# A helical minibinder on an arginine-rich surface

The starting design, an 88-residue minibinder, lays two helices against a GCN5 family acetyltransferase from an unclassified Methylobacterium.

Target sequence: MSTSTTSIRRARPTDADRLSDVFDETWREAYRGLIPGVSLERMIARRSAQWWLGAAQRRRPLVVVETGEGVVGYAVYGPARSRGLGTEGEIDELYIRPEHQGLGLGRRLFRAVRNDMHDHGLHTVGVWALEGNDRAETFYLGLGATVAGRGTDSIAGSVLPKVGYRFA

Starting design: SKEEYFKRMIKEMDEKLQELEGKVLYYQDLMDEYKSKDKKKHEEAYEMFEYYKDKYNEYEKVYAAAENAFDKGDSKEVDKRIELYKKL

Co-folded model of the target and the binder:
């Protein structure tokens, strides 16, 4: 008998509420202590369920990880938009709910995203993560990335350093 | 009232940020479209993306400061940030 019902698929407009919930939870964890709490809550609130409904309809690929508990993760990716990494493709966001981390879902999502990019001619891939984000560093280096760049992001009025990871 | 004025101006700043985000997204989509098709058009879209990203960040900085000051009841700081907003 099967005990696993995990799938990775394109987001649909009907995923908007679930995506909003996943985003809220993962971004609160990612930025807690790095920016003022009021600023963080405003940033999260700007990506309402209506925002995610729009995101599911835009051209830039947005995929979700779905389990028996519903949508538990997502990724946004496509042709490279930044210039610091010299890659053809770029992962803008890749997140798994805290409760579902450590179960290999992030690796499965990454591989699905990488395969989809490869099928569309995007063979080298870049991703930016905040400097000091040990979980992201361990994750991307463990998947075979090299550090390929550094920069900063402006987030809710804060300038935060970031590290670029490159997959050949 | 002064509080009603502050709320209206903070709402206006939020609407401006939504407008600027729309511009950023629009030019990002053009970058995606032209990336492998037209180097000149891709460069033009990238320059516009950078311009509106910078504008978004300028307005967000002022907005964040105004909203934080409003939450603290610091009317002088809210006034200051509204005046800076008007000059952007």
């Amino acid at each position: 008998m099967s005990t696993s019902t995990t799938s990775i698929r394109r987001a649909r407009p009907t995923d908007a509420d679930r995506l909003s919930d996943v985003f809220d939870e993962t971004w609160r964890e990612a930025y807690r202590g790095l920016i003022p709490g009021v600023s963080l809550e405003r940033m999260i609130a700007r990506r309402s369920a209506q925002w995610w409904l729009g995101a599911a309809q835009r051209r830039r690929p947005l995929v979700v990880v779905e389990t028996g508990e519903g949508v538990v993760g997502y990724a946004v990716y496509g042709p490279a938009r930044s210039r610091g990494l010299g890659t053809e493709g770029e992962i803008d966001e890749l997140y798994i709910r805290p409760e579902h981390q450590g179960l290999g879902l992030g690796r499965r999502l990454f591989r699905a995203v990488r395969n989809d990019m490869h099928d569309h001619g995007l063979h080298t891939v870049g991703v930016w993560a905040l400097e000091g984000n040990d979980r992201a560093e361990t994750f991307y280096l463990g998947l075979g990335a090299t550090v390929a760049g550094r920069g900063t992001d402006s987030i809710a009025g804060s300038v935060l350093p970031k590290v670029g990871y490159r997959f050949a | 009232s002064k509080e009603e004025y502050f709320k209206r101006m903070i709402k206006e700043m939020d609407e401006k940020l939504q407008e600027l985000e729309g511009k950023v997204l629009y030019y990002q989509d053009l970058m995606d479209e032209y990336k492998s098709k037209d180097k000149k058009k891709h460069e033009e879209a990238y320059e516009m993306f950078e311009y509106y990203k910078d504008k978004y960040n300028e307005y967000e900085k002022v907005y964040a400061a105004a909203e934080n000051a409003f939450d603290k009841g610091d009317s002088k700081e809210v006034d200051k940030r509204i005046e800076l907003y008007k000059k952007l």

Binder helix 1 reaches the target's Trp51 and pairs acidic side chains with target Arg46, Arg59, Arg60 and Arg81. Helix 2 meets target Arg83, Ser154, Ala156 and Arg42. All structures here are modeled, so every effect on binding is a prediction, not a measurement.

Each variant changes binder residues in the running best, initially the starting design, and is compared with it. Changes carry forward only where stated.

## Helix 1, from target Trp51 to Arg81

Q: What follows from Glu21 to Ile with Gln28 to Glu?

A: Predicted binding is far weaker. Glu21 normally hydrogen-bonds to target Trp51, while Gln28 hydrogen-bonds to and rests against target Arg81. Isoleucine has no polar group for the first bond, but the variant cannot be placed reliably, leaving the cause uncertain.

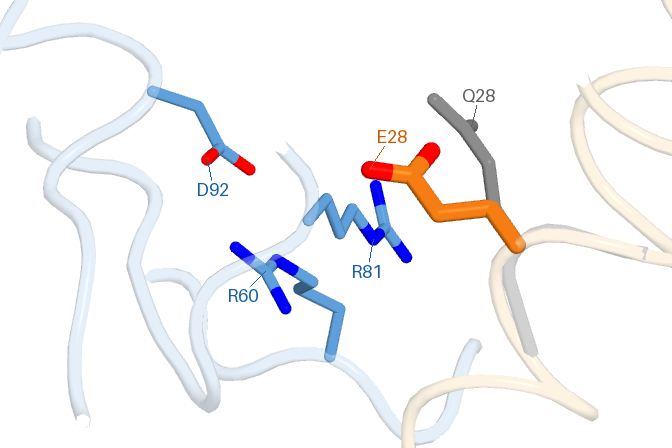
Gln28 to Glu, overlaid on the earlier pose, with the old side chain gray, the new orange, and target Arg60, Arg81 and Asp92 blue. In every panel, a dashed line is a polar contact in that particular model; some don't hold up in repeat predictions, and the text doesn't count them.

Q: How does Glu21 to Phe fare with Met31 to Asp?

A: It ranks far lower, and no dependable binding arrangement emerges. Phenylalanine cannot reproduce the hydrogen bond to target Trp51, and aspartate lacks the long nonpolar chain that Met31 lays against target Arg81. Either loss could matter.

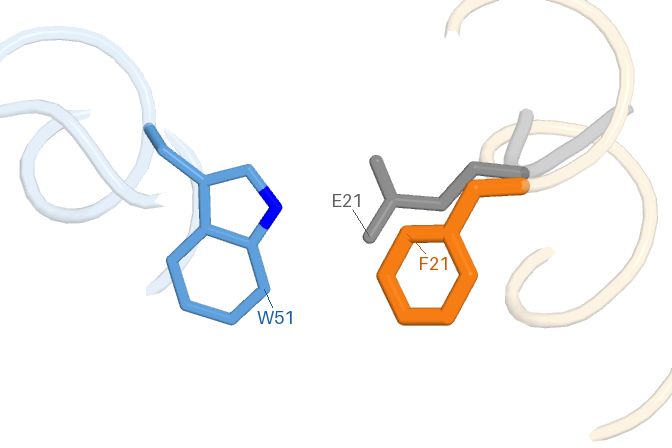
Glu21 to Phe beside target Trp51, overlaid on the earlier pose.

Q: What about Asp32 to Tyr and Tyr46 to Asp?

A: The variant scores far below the running best, and its placement is uncertain. It gives up the charge that bridges target Arg60 and Arg81, along with the helix 2 ring that lies against target Arg83.

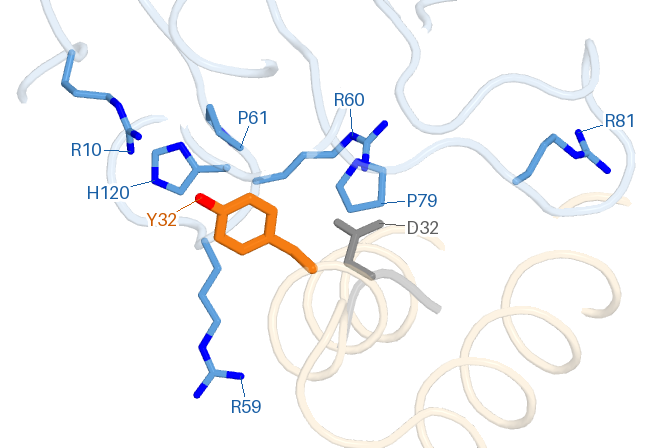
Asp32 to Tyr among target residues including Arg59, Arg60, Pro79 and Arg81.

Q: Where do Glu21 to Gln and Leu25 to Trp leave the design?

A: It ranks lower. Leu25 only grazes target Arg58, whereas tryptophan covers target Trp51, Gly54, Ala55 and Arg58, with a backbone hydrogen bond to the last. However, Gln21 loses the hydrogen bond to Trp51, binder Asp29 lets go of target Arg81, and binder Asn57 leaves target Ser154. The added packing apparently does not compensate.

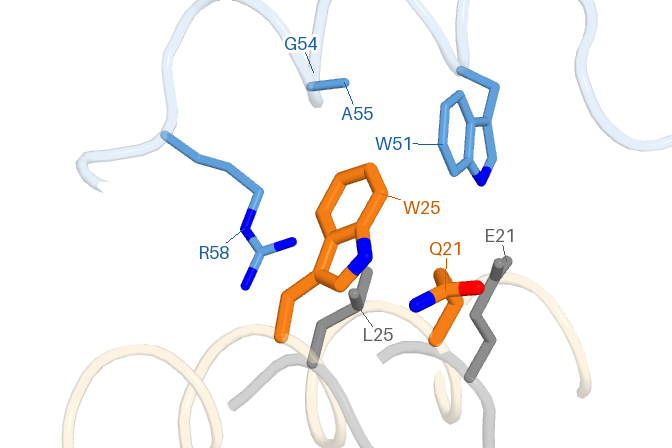
Leu25 to Trp and Glu21 to Gln near target Trp51, Gly54, Ala55 and Arg58.

## Helix 2 and the preceding loop

Q: What is the effect of Glu43 to Lys plus Tyr63 to Leu?

A: Predicted binding is about the same. The salt bridge to target Arg83 disappears, and tyrosine's packing on target Arg42 gives way to leucine's faint touch on Arg46. Neither original contact seems essential.

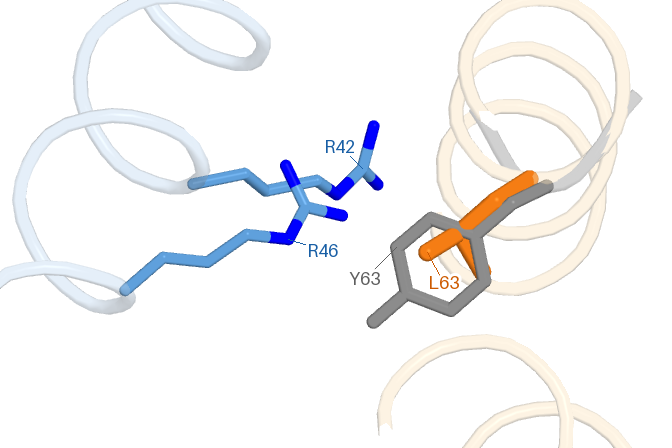
Tyr63 to Leu near target Arg42 and Arg46.

Q: And His42 to Asp with Asn68 to Val?

A: The ranking hardly moves. Position 42 loses a glancing contact with target Arg83, while the previously free position 68 gains nonpolar packing on target Pro36. Other contacts come and go, perhaps balancing out.

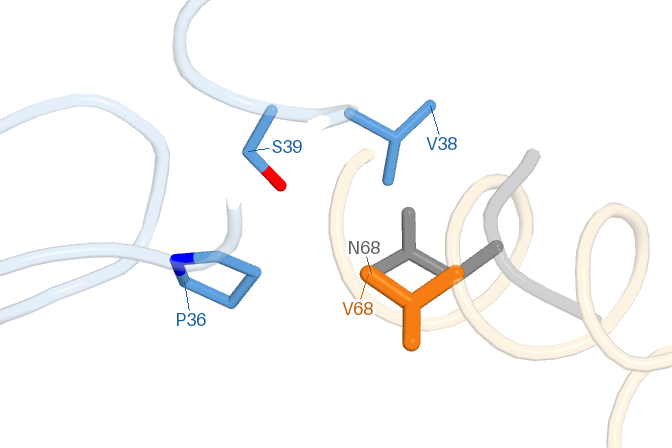
Asn68 to Val beside target Pro36, Val38 and Ser39.

Q: How do Ser36 to Tyr and Tyr63 to Leu perform together?

A: They are predicted to boost binding greatly, and both enter the running best. Ser36, in the loop, makes no lasting contact, but the longer tyrosine rests on target Leu122 and hydrogen-bonds to the backbone of target Glu88. Leu63 keeps the packing on target Arg42. The new loop anchor is a plausible explanation, although neither change is tested alone.

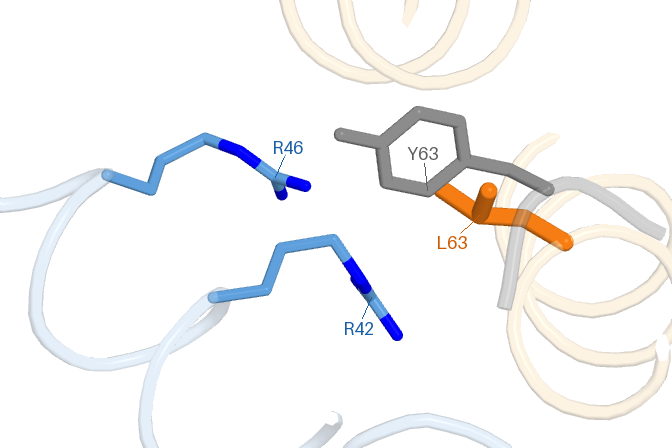
Tyr63 to Leu with target Arg42 and Arg46.

## The flanks of target Arg81

Q: What comes of Leu25 to Ala and Tyr46 to Trp?

A: Predicted binding is weaker. Tryptophan extends the contact on target Arg83 to Arg81 and Ser82, but alanine trades packing on target Arg58 for a backbone hydrogen bond. Binder Tyr56 and Leu63 also lose their holds on target Arg46 and Arg42, respectively. These losses may outweigh the broader ring.

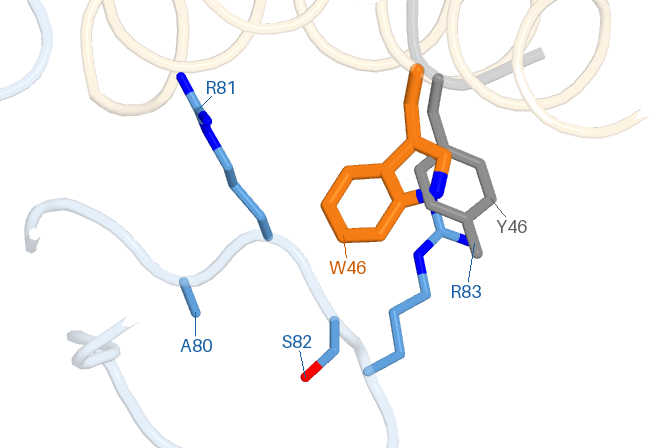
Tyr46 to Trp along target Ala80, Arg81, Ser82 and Arg83.

Q: How does Leu17 to Val with Gln28 to Gly compare?

A: It scores above the running best and replaces it. Valine still lies against target Arg46. Glycine gives up glutamine's side-chain contacts with target Arg81 for a backbone hydrogen bond, possibly letting the helix settle closer. Elsewhere, target Ala156 gains packing from binder Ala64 and loses a hydrogen bond from binder Glu60. The credit cannot be divided between the changes.

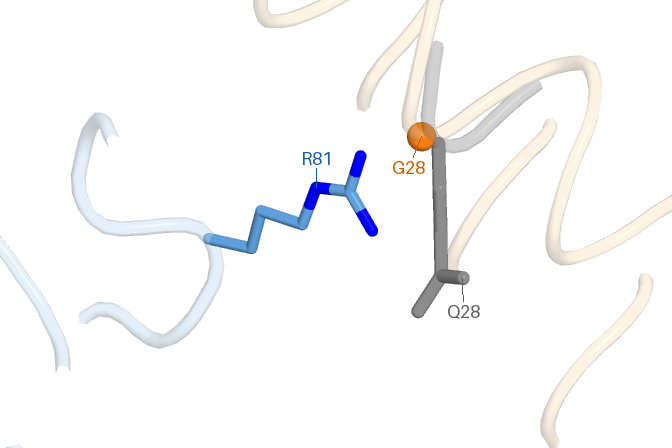
Gln28 to Gly beside target Arg81.

## Helix 2 along target Arg42 and Ala156

Q: What do Glu33 to Arg and Glu67 to Leu do?

A: They leave predicted binding essentially unchanged. Salt bridges to target Arg59 and Arg42 vanish, yet Arg33 lies against Arg59, and Leu67 retains packing on target Val38 and Arg42. Packing may suffice at these positions.

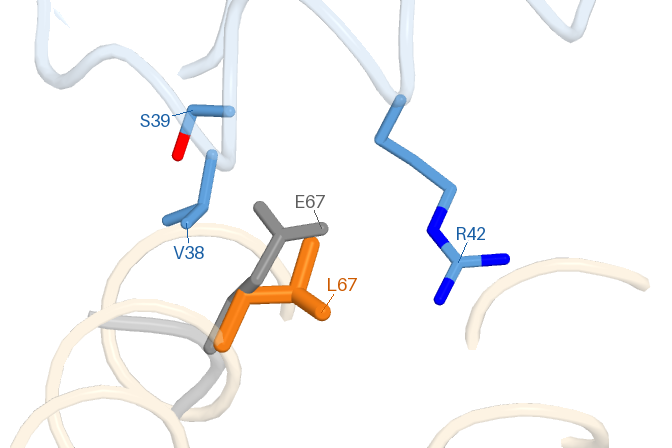
Glu67 to Leu near target Val38, Ser39 and Arg42.

Q: Where does Arg8 to Lys plus Ala64 to Ser rank?

A: Roughly level with the running best. Neither residue at position 8 engages the target. Serine's hydroxyl replaces packing on target Ala156 with hydrogen bonds to that residue's backbone and to target Arg42, seemingly an even exchange.

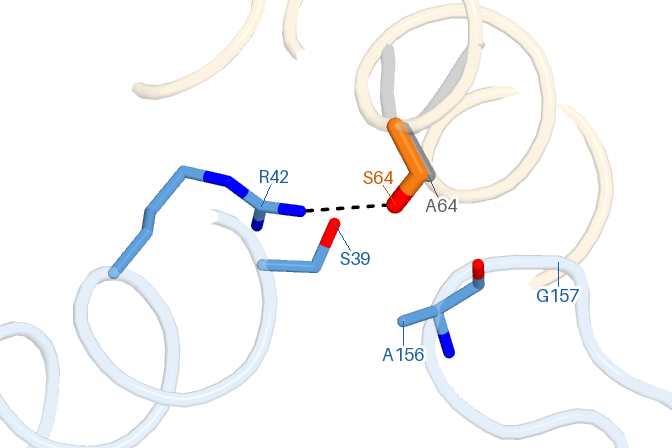
Ala64 to Ser among target Ser39, Arg42, Ala156 and Gly157.

Q: What if Ala64 to Ser comes with Asn57 to Asp?

A: The variant scores about the same. Aspartate, similar in shape to asparagine, still rests on target Ser154. Serine keeps the packing on target Ala156 and adds hydrogen bonds to its backbone and to target Ser39. Such bonds may only repay the cost of shedding water.

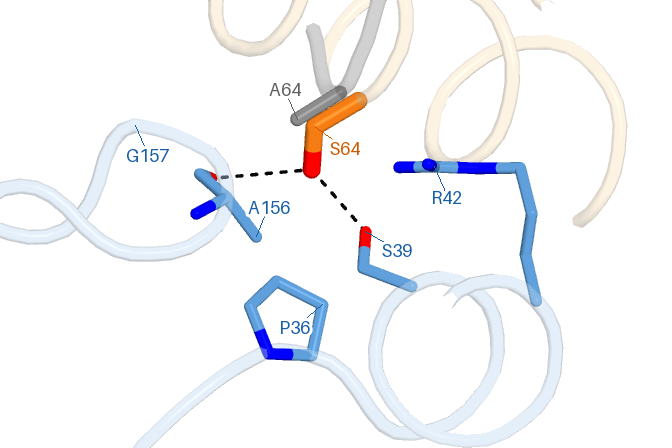
Ala64 to Ser with target Pro36, Ser39, Arg42, Ala156 and Gly157.

## Helix 1 against the target loops

Q: What happens with Gly28 to Trp and Glu67 to Tyr?

A: The pair is predicted to diminish binding sharply, and no trustworthy placement results. Tyrosine cannot keep the salt bridge to target Arg42, but the Leu67 variant tolerates that loss. Suspicion therefore falls on tryptophan, which may crowd target Arg81 where glycine's backbone meets it.

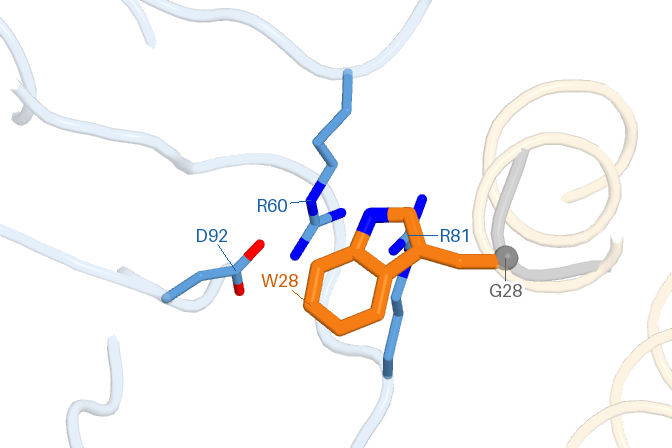
Gly28 to Trp, overlaid on the earlier pose, near target Arg60, Arg81 and Asp92.

Q: How about Gly28 to Tyr with Asp29 to Ser?

A: This variant ranks far lower, and the binder sits differently. Position 28 leaves target Arg81 for Pro61, Pro79 and His120, hydrogen-bonding to target Asp116 and, by a backbone bond, His120. Ser29 forfeits salt bridges to target Arg58 and Arg81 and merely brushes Arg59. Added bulk, lost charge or both could drive the shift.

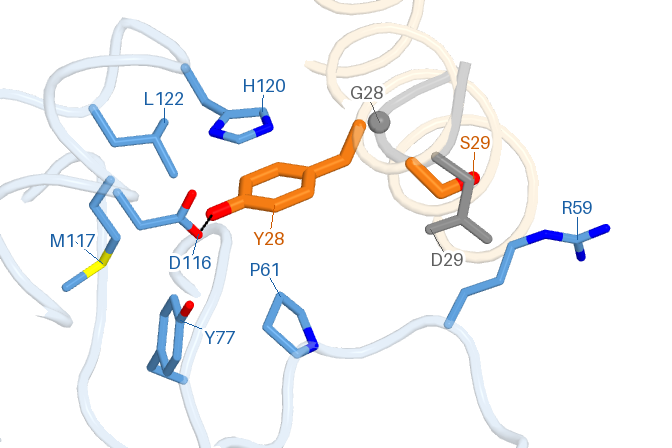
Gly28 to Tyr and Asp29 to Ser, with the old binder overlaid on the new pose, near target Arg59, Pro61, Asp116 and His120.

Q: What results from Asp29 to Thr and Lys35 to Arg?

A: Predicted binding holds roughly steady. Threonine loses the salt bridges to target Arg58 and Arg81, while arginine turns a light touch on target Pro79 into packing. Binder Tyr36 also slips off target Leu122. Tolerance of an uncharged position 29 suggests that bulk at 28 is the previous variant's larger problem.

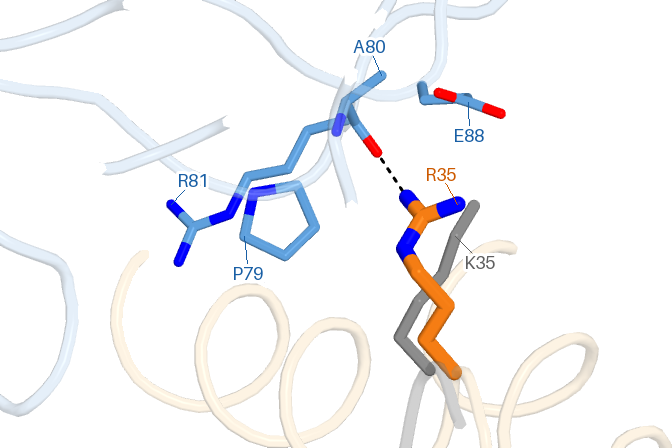
Lys35 to Arg beside target Pro79, Ala80, Arg81 and Glu88.

## The whole interface

The overall best carries Leu17 to Val, Gln28 to Gly, Ser36 to Tyr and Tyr63 to Leu. It ranks far above the start, and its interface is modeled with confidence.

Final design: SKEEYFKRMIKEMDEKVQELEGKVLYYGDLMDEYKYKDKKKHEEAYEMFEYYKDKYNEYEKVLAAAENAFDKGDSKEVDKRIELYKKL

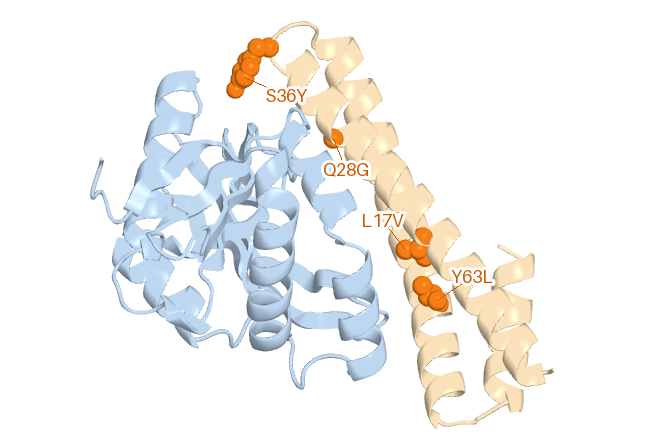
The final complex, with the target pale blue, the binder pale orange, and side chains that differ from the start as orange spheres.

The predictions favor a binder that meets this target's arginines with both negative charge and packing. In the best model, binder Asp14, Asp32 and Glu60 form salt bridges, Glu21 hydrogen-bonds to target Trp51, and binder Leu25, Met31 and Tyr46 lie against arginines. Tyrosine at 36 with leucine at 63 is favored, as is glycine at 28 with valine at 17, though all the evidence comes from paired changes.

Binder positions 33, 43, 57 and 64 tolerate the alternatives tried, as do 29 with threonine and 67 with leucine. The predictions argue against large rings at 28, and for caution in replacing Glu21, Met31, Asp32 or Tyr46, even when a variant gains contact area.